User: What is the target, and where does the binder sit on it? I have a DUF5666 domain-containing protein from Streptomyces, possibly just one domain of it, and a 93-residue minibinder.

Target: MSEYGNGFACTAGAEDFTATAHRHGKGGRRVTVKGTCACRTPGYRLQLDLASPPIVPVPEELHLELAEVAPTGTVAQVITPTDVEGEFEIGDEVERVVIRNRNITVLVKEG

Starting binder: DTVKVLLEYEISMEDGESSFYIKLIRRRRGNGPPRRYVILFFVAPLIAKVLEIIELKPGDSLEEVLRRMFRRARREMRERRLRIASIRRTVFQ

Backbone model:
Amino acid sequence: MSEYGNGFACTAGAEDFTATAHRHGKGGRRVTVKGTCACRTPGYRLQLDLASPPIVPVPEELHLELAEVAPTGTVAQVITPTDVEGEFEIGDEVERVVIRNRNITVLVKEG
Amino acid sequence: DTVKVLLEYEISMEDGESSFYIKLIRRRRGNGPPRRYVILFFVAPLIAKVLEIIELKPGDSLEEVLRRMFRRARREMRERRLRIASIRRTVFQ
Repeated sequence: MSEYGNGFACTAGAEDFTATAHRHGKGGRRVTVKGTCACRTPGYRLQLDLASPPIVPVPEELHLELAEVAPTGTVAQVITPTDVEGEFEIGDEVERVVIRNRNITVLVKEG
Repeated sequence: DTVKVLLEYEISMEDGESSFYIKLIRRRRGNGPPRRYVILFFVAPLIAKVLEIIELKPGDSLEEVLRRMFRRARREMRERRLRIASIRRTVFQ
């Protein structure tokens, strides 16, 4: 689980994320990654992006980054559960998702 | 597992958003023997996928496998209507 600090306003742990793969149409495998993180305040927006650089030599892994977009203006100082979701086209070899900047690994389940 | 990249081609598309990578890697699973693979990757917005993996066994021609990977990449480019902007080759220590 990522703690507050180290540039993060929202905590995130492996238990907070799921990764589910499914096929839509011919030849397309996609993974939906969902999570809920505890942010320091309301108003944060979370985003899952392909990591940079996105390609790793371990073909079984999809590497992502969890980005935080801070609220603008004055917000309450209340710990706020905040959802995030991303969807990515992947190959058949992908078995796990790695959220690189949070050191989280999530197994891919077939939906 | 340990993985070392030995050789890489980065094939960048004119759209500025898509690339193919052909990598020669050496991979060792646990205490097993190292094996070499040539892997073709495609990357675009919201896409990161392996298109093909070929194990390079002793006696196999790397040049022939690379030609096959380039042909596979060009087929994918035609299907997606992508054009090559540049190719970069890197040899690693």

Reply: The target offers a site made of strands and loops. One loop, Pro54 to Glu60, is mostly hydrophobic and meets side chains from the binder's sheet. Nearby, target Glu89 lies in a strand and forms backbone hydrogen bonds with binder Leu46 and Ala48. All structures and outcomes here are model predictions, untested by experiment.

User: Imagine the starting binder with just K49Y. How does its affinity compare?

Reply: Predicted affinity is far lower. Binder Lys49, on strand 4, rests against target Glu89 and Ile90 and forms a salt bridge with Glu89. Tyrosine touches both and hydrogen-bonds to Glu89, but has no charge, and binder Arg80 loses its own bridge to Glu89. This acidic spot seems to prefer a positive partner.

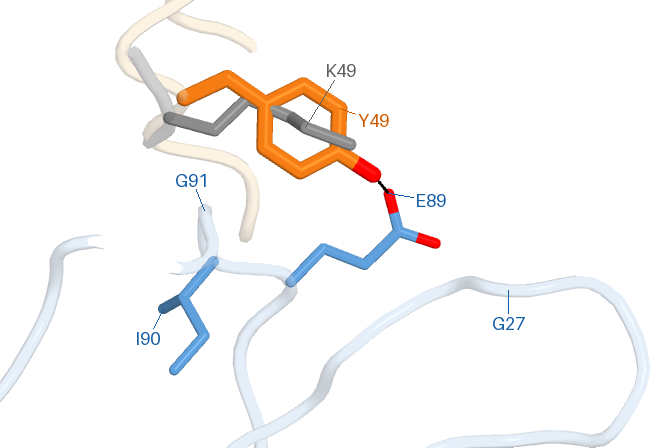
K49Y near target Glu89 and Ile90, with the old side chain gray, the new one orange and target residues blue. Throughout, dashed lines are the polar contacts of just the one model drawn; the discussion ignores those that don't recur across predictions.

User: Does L46R help or hurt?

Reply: It helps predicted binding and becomes the running best. Like leucine, arginine in this binder loop lies against target Phe88 and makes the backbone bond to Glu89. It adds a salt bridge to target Asp49 and a hydrogen bond to the backbone of Leu48, while binder Ala48 gains contact with target Leu50. The long stem probably stands in for leucine as the charged tip reaches new partners.

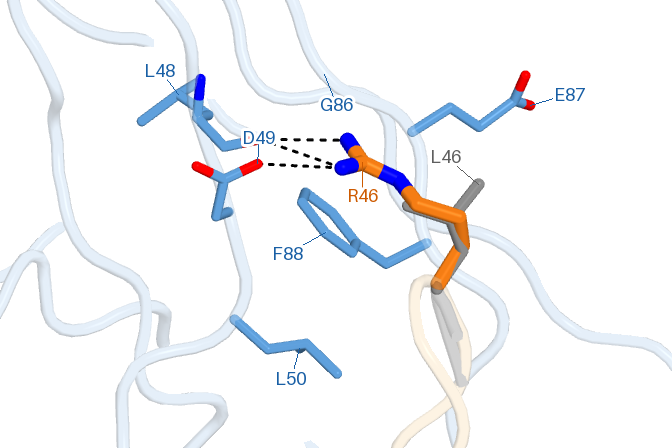
L46R with target Leu48, Asp49, Leu50 and Phe88.

User: If we introduce I39A, should we expect an improvement?

Reply: No, expect a decline. Binder Ile39, on strand 3, sits against target Pro59, whereas alanine makes no lasting contact. A methyl group is probably too short to cover the proline ring.

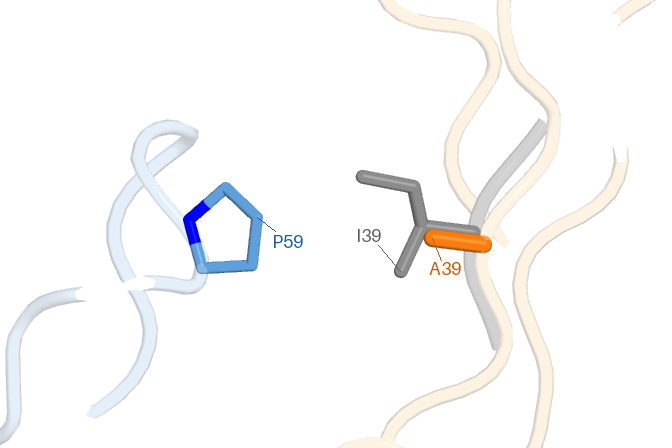
I39A beside target Pro59.

User: Can I order A48L without worrying about losing binding?

Reply: No, binding is predicted to drop. On binder strand 4, leucine keeps alanine's backbone bond to target Glu89 but trades target Leu50 for Pro54, Ile55 and Leu62. Having more neighbours need not mean fitting better, and the bulk may strain the close approach of the backbones.

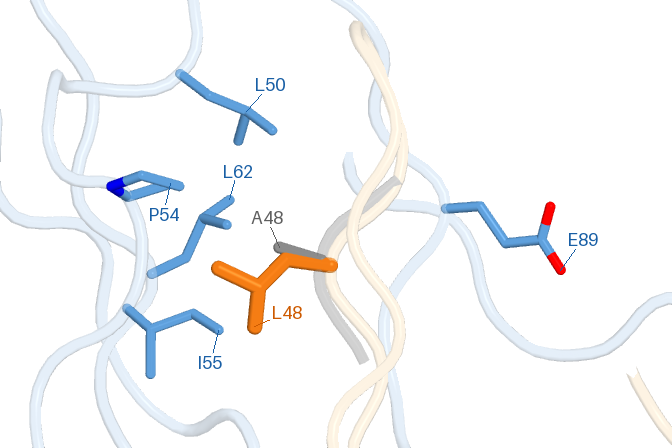
A48L among target Leu50, Pro54, Ile55, Leu62 and Glu89.

User: Suppose a version differs from the running best only by V50M. How does it compare?

Reply: Predicted affinity is comparable, so valine stays. Binder Val50, on strand 4, touches target Glu93. Methionine keeps that, adds a backbone hydrogen bond to it and reaches target Pro59, which binder Phe41 now also meets. The added contacts bring no clear benefit.

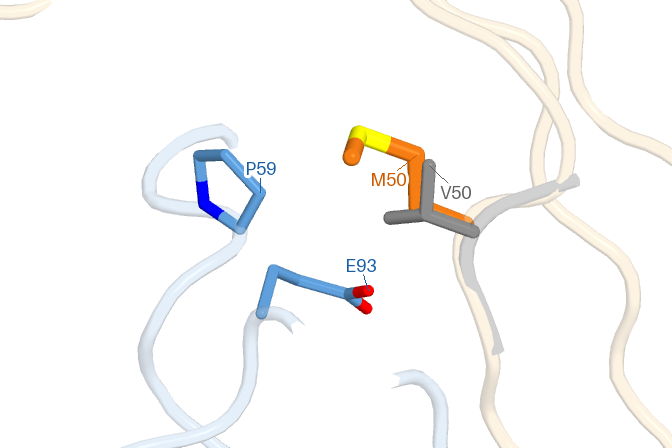
V50M with target Pro59 and Glu93.

User: Is A44L a help or a hindrance?

Reply: It hurts badly in the prediction. Alanine and leucine at this spot on binder strand 3 both merely graze target Leu50. Elsewhere, binder Val3 gains target Val58, and binder Arg80 loses its bridge to target Glu89. These shifts do not readily explain so large a decline.

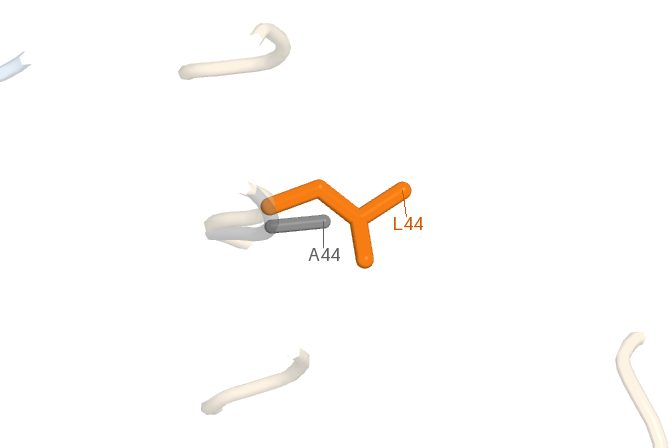
A44L, with no target residue close enough to draw.

User: If one step combines K49R and R80M, should the binder improve?

Reply: No, expect weaker binding. Binder Arg49 retains lysine's contacts with target Glu89 and Ile90, salt bridge included. Methionine on binder helix 1 gives up Arg80's bridge to Glu89, and binder Ala48 parts from target Leu50. This step cannot assign the decline to either edit.

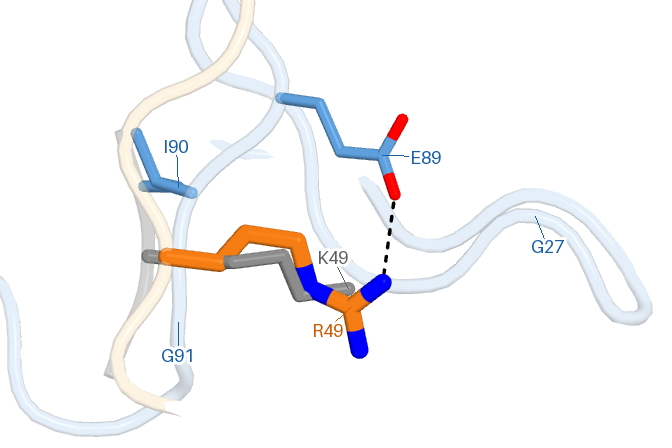
K49R near target Glu89 and Ile90.

User: Can I order P45M and count on keeping binding?

Reply: No, predicted binding falls sharply. Binder Pro45, in the loop between strands 3 and 4, only brushes target Leu50 and Phe88. With methionine, the binder cannot be placed reliably on the target, so there are no new contacts to interpret.

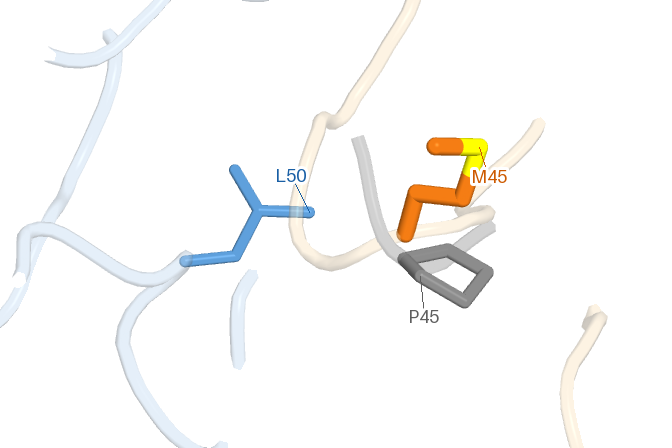
P45M laid onto the earlier design's pose, near target Leu50.

User: Imagine P45E instead. How does it compare with the running best?

Reply: Predicted affinity is again far lower, and the placement is again uncertain. Since a greasy and a charged replacement both fare poorly, proline's light contacts probably matter less than its rigidity. It may shape the loop that presents binder Arg46.

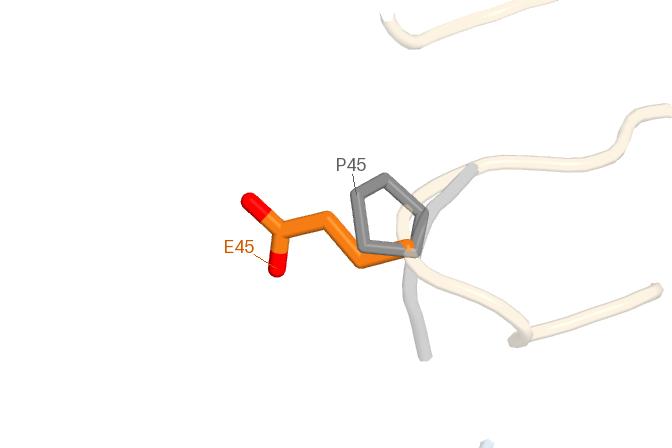
P45E laid onto the earlier design's pose, with no target residue close enough to draw.

User: Does V43G help or hurt?

Reply: It hurts modelled binding. Binder Val43, on strand 3, nestles against target Pro54 and Ile55. Glycine loses both, and the bridge from binder Arg80 to target Glu89 also goes. Lost hydrophobic cover is a likely cause, perhaps along with a looser strand.

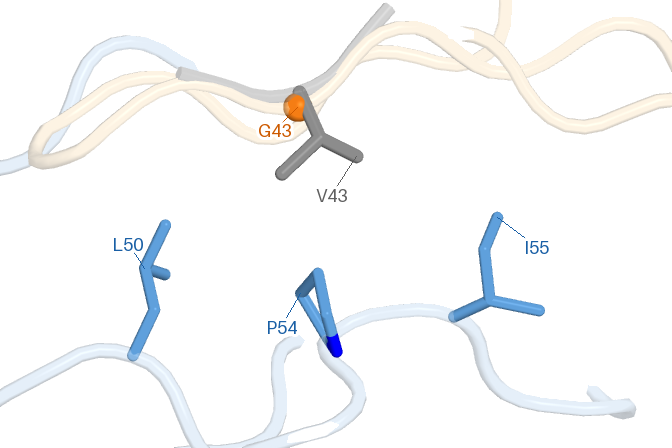
V43G with target Leu50, Pro54 and Ile55.

User: Should we expect a gain from E52K?

Reply: No, expect no meaningful change, so glutamate stays. Neither side chain at this position on binder strand 4 holds a contact with the target, which probably explains why reversing the charge matters so little.

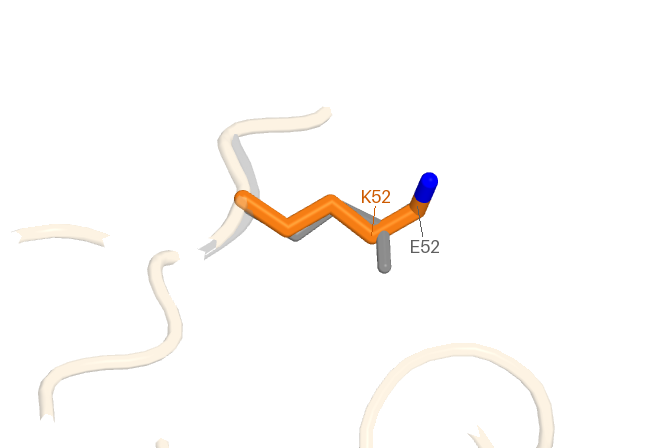
E52K, with no target residue near enough to show.

User: Can I order R27F without risking binding?

Reply: No, a large drop is predicted. Binder Arg27, on strand 2, forms a salt bridge with target Glu60. Phenylalanine cannot pair with that charge, and the variant has no dependable bound arrangement. The bridge may help anchor the binder, though an effect on its fold is also possible.

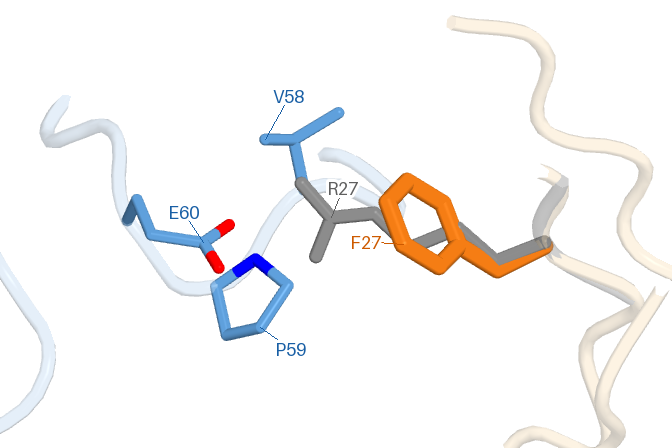
R27F laid onto the earlier design's pose, near target Val58, Pro59 and Glu60.

User: Picture the running best with only V43W changed. Where does its affinity land?

Reply: It is predicted to be roughly unchanged, and valine stays. Tryptophan keeps target Pro54 but exchanges Ile55 for Leu50. Binder Tyr21 and Phe41 also leave Ile55, for target Pro54 and Val56 respectively, and binder Val5 loses target Pro57. Taken with glycine, this suggests the position needs a hydrophobic side chain but tolerates a large one.

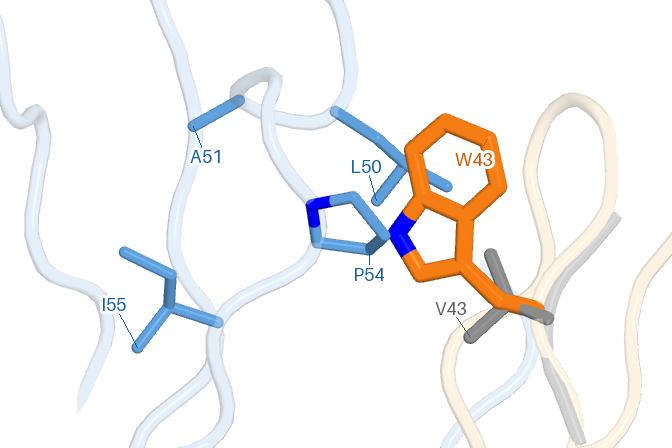
V43W with target Leu50, Ala51, Pro54 and Ile55.

User: Does R29A help or hurt?

Reply: Neither, by the prediction, so it is not kept. Binder Arg29 bridges to target Glu60 from a loop, and alanine loses that contact. The bridge may be dispensable because binder Arg27 already pairs with the same glutamate.

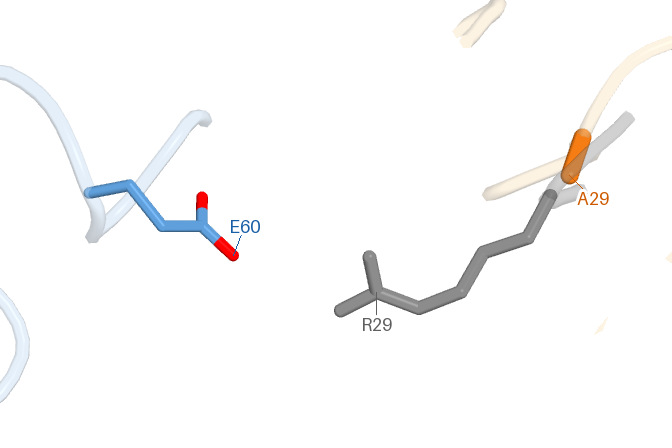
R29A beside target Glu60.

User: If we introduce R80W, should the binder improve?

Reply: No, expect about the same binding, and arginine stays. Tryptophan on the binder's helix drops the bridge to target Glu89 and finds no stable contact in its place. Losing that bridge alone is therefore unlikely to explain the earlier declines.

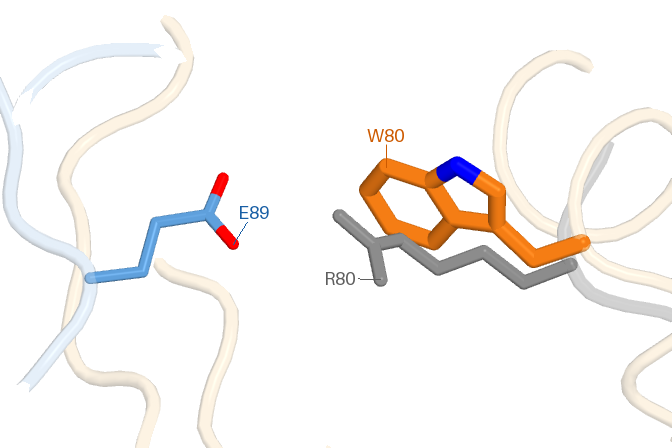
R80W beside target Glu89.

User: Can I order K23Q without worrying about binding?

Reply: Yes, binding is predicted to improve, and this becomes the running best. Binder Lys23, on strand 2, leans on target Ile55, while glutamine only skims Ile55 and Pro57. The contacts do not explain the gain, but removing a charge beside a hydrophobic loop may make burial less costly.

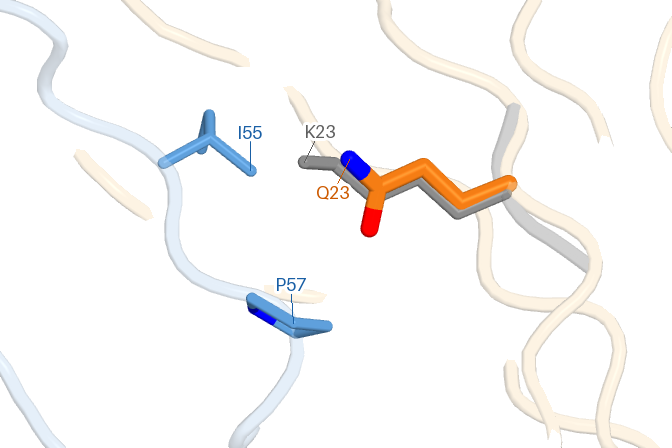
K23Q with target Ile55 and Pro57.

User: Imagine adding V3A and F41Y together. How does affinity compare?

Reply: Predicted affinity is higher, and both edits join the running best. On binder strand 1, alanine keeps valine's contact with target Pro57. On strand 3, tyrosine keeps phenylalanine's contact with target Ile55 and adds a hydrogen bond to the backbone of Val56. Binder Ile25 also comes against Pro57. The new bond is a plausible contributor, but neither edit is seen alone.

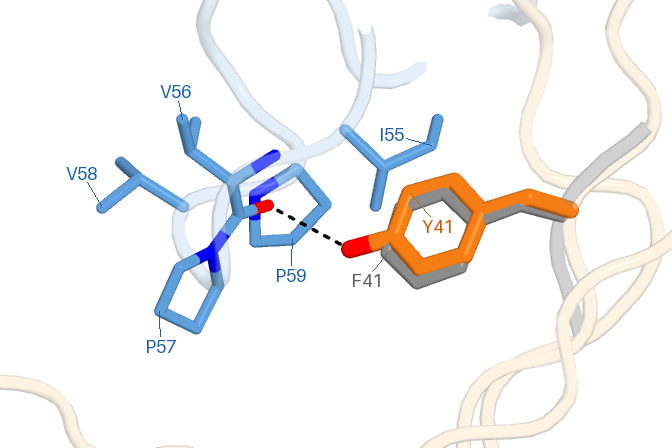
F41Y beside the target stretch from Ile55 to Pro59.

User: Does I47H help or hurt?

Reply: It hurts predicted binding. Histidine, like isoleucine at this position on binder strand 4, lies against target Glu89, but binder Lys49 and Arg80 both lose their bridges to it. Isoleucine may help hold the glutamate where lysine can reach it.

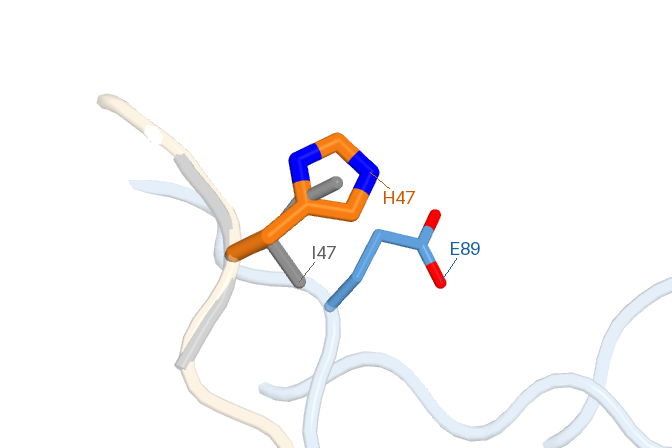
I47H beside target Glu89.

User: Which design comes out best overall?

Reply: The one carrying V3A, K23Q, F41Y and L46R. It is predicted to bind far better than the start, with a confidently modelled interface.

Final binder: DTAKVLLEYEISMEDGESSFYIQLIRRRRGNGPPRRYVILYFVAPRIAKVLEIIELKPGDSLEEVLRRMFRRARREMRERRLRIASIRRTVFQ

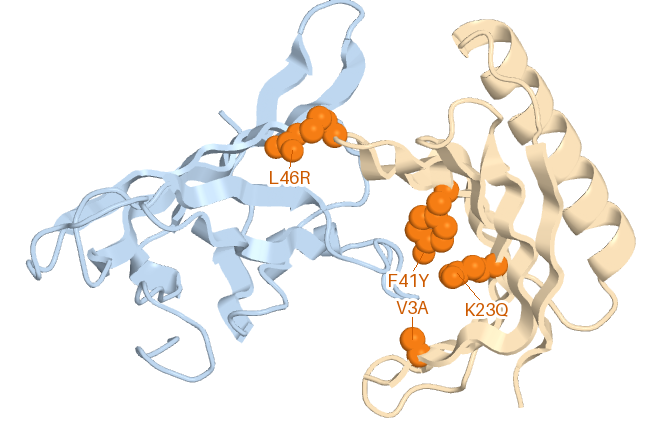
The final complex, with the target pale blue, the binder pale orange and side chains that differ from the start as orange spheres.

User: So what does this target want from a binder?

Reply: The predictions favor hydrophobic cover for the target loop from Pro54 to Pro59. Binder Ile39 and Val43 supply it and do worse when trimmed, and Ala3, Val5, Tyr21 and Ile25 line the same loop. Neutral glutamine is preferred to lysine at binder position 23. Tyr41, which bonds to the loop's backbone, is favored in combination with Ala3.

They also favor positive side chains at particular acidic spots: binder Arg27 at target Glu60, binder Arg46 at target Asp49, and binder Lys49 at target Glu89. The bridges from binder Arg29 and Arg80 each appear optional, and the edits at positions 50 and 52 make little difference.

Around the backbone pairing with target Glu89, the predictions favor keeping binder Ala44 and Ala48 small, with proline at 45 and isoleucine at 47. They argue against adding bulk there, stripping cover from the hydrophobic loop, or trading the charges at 27 and 49 for aromatic rings.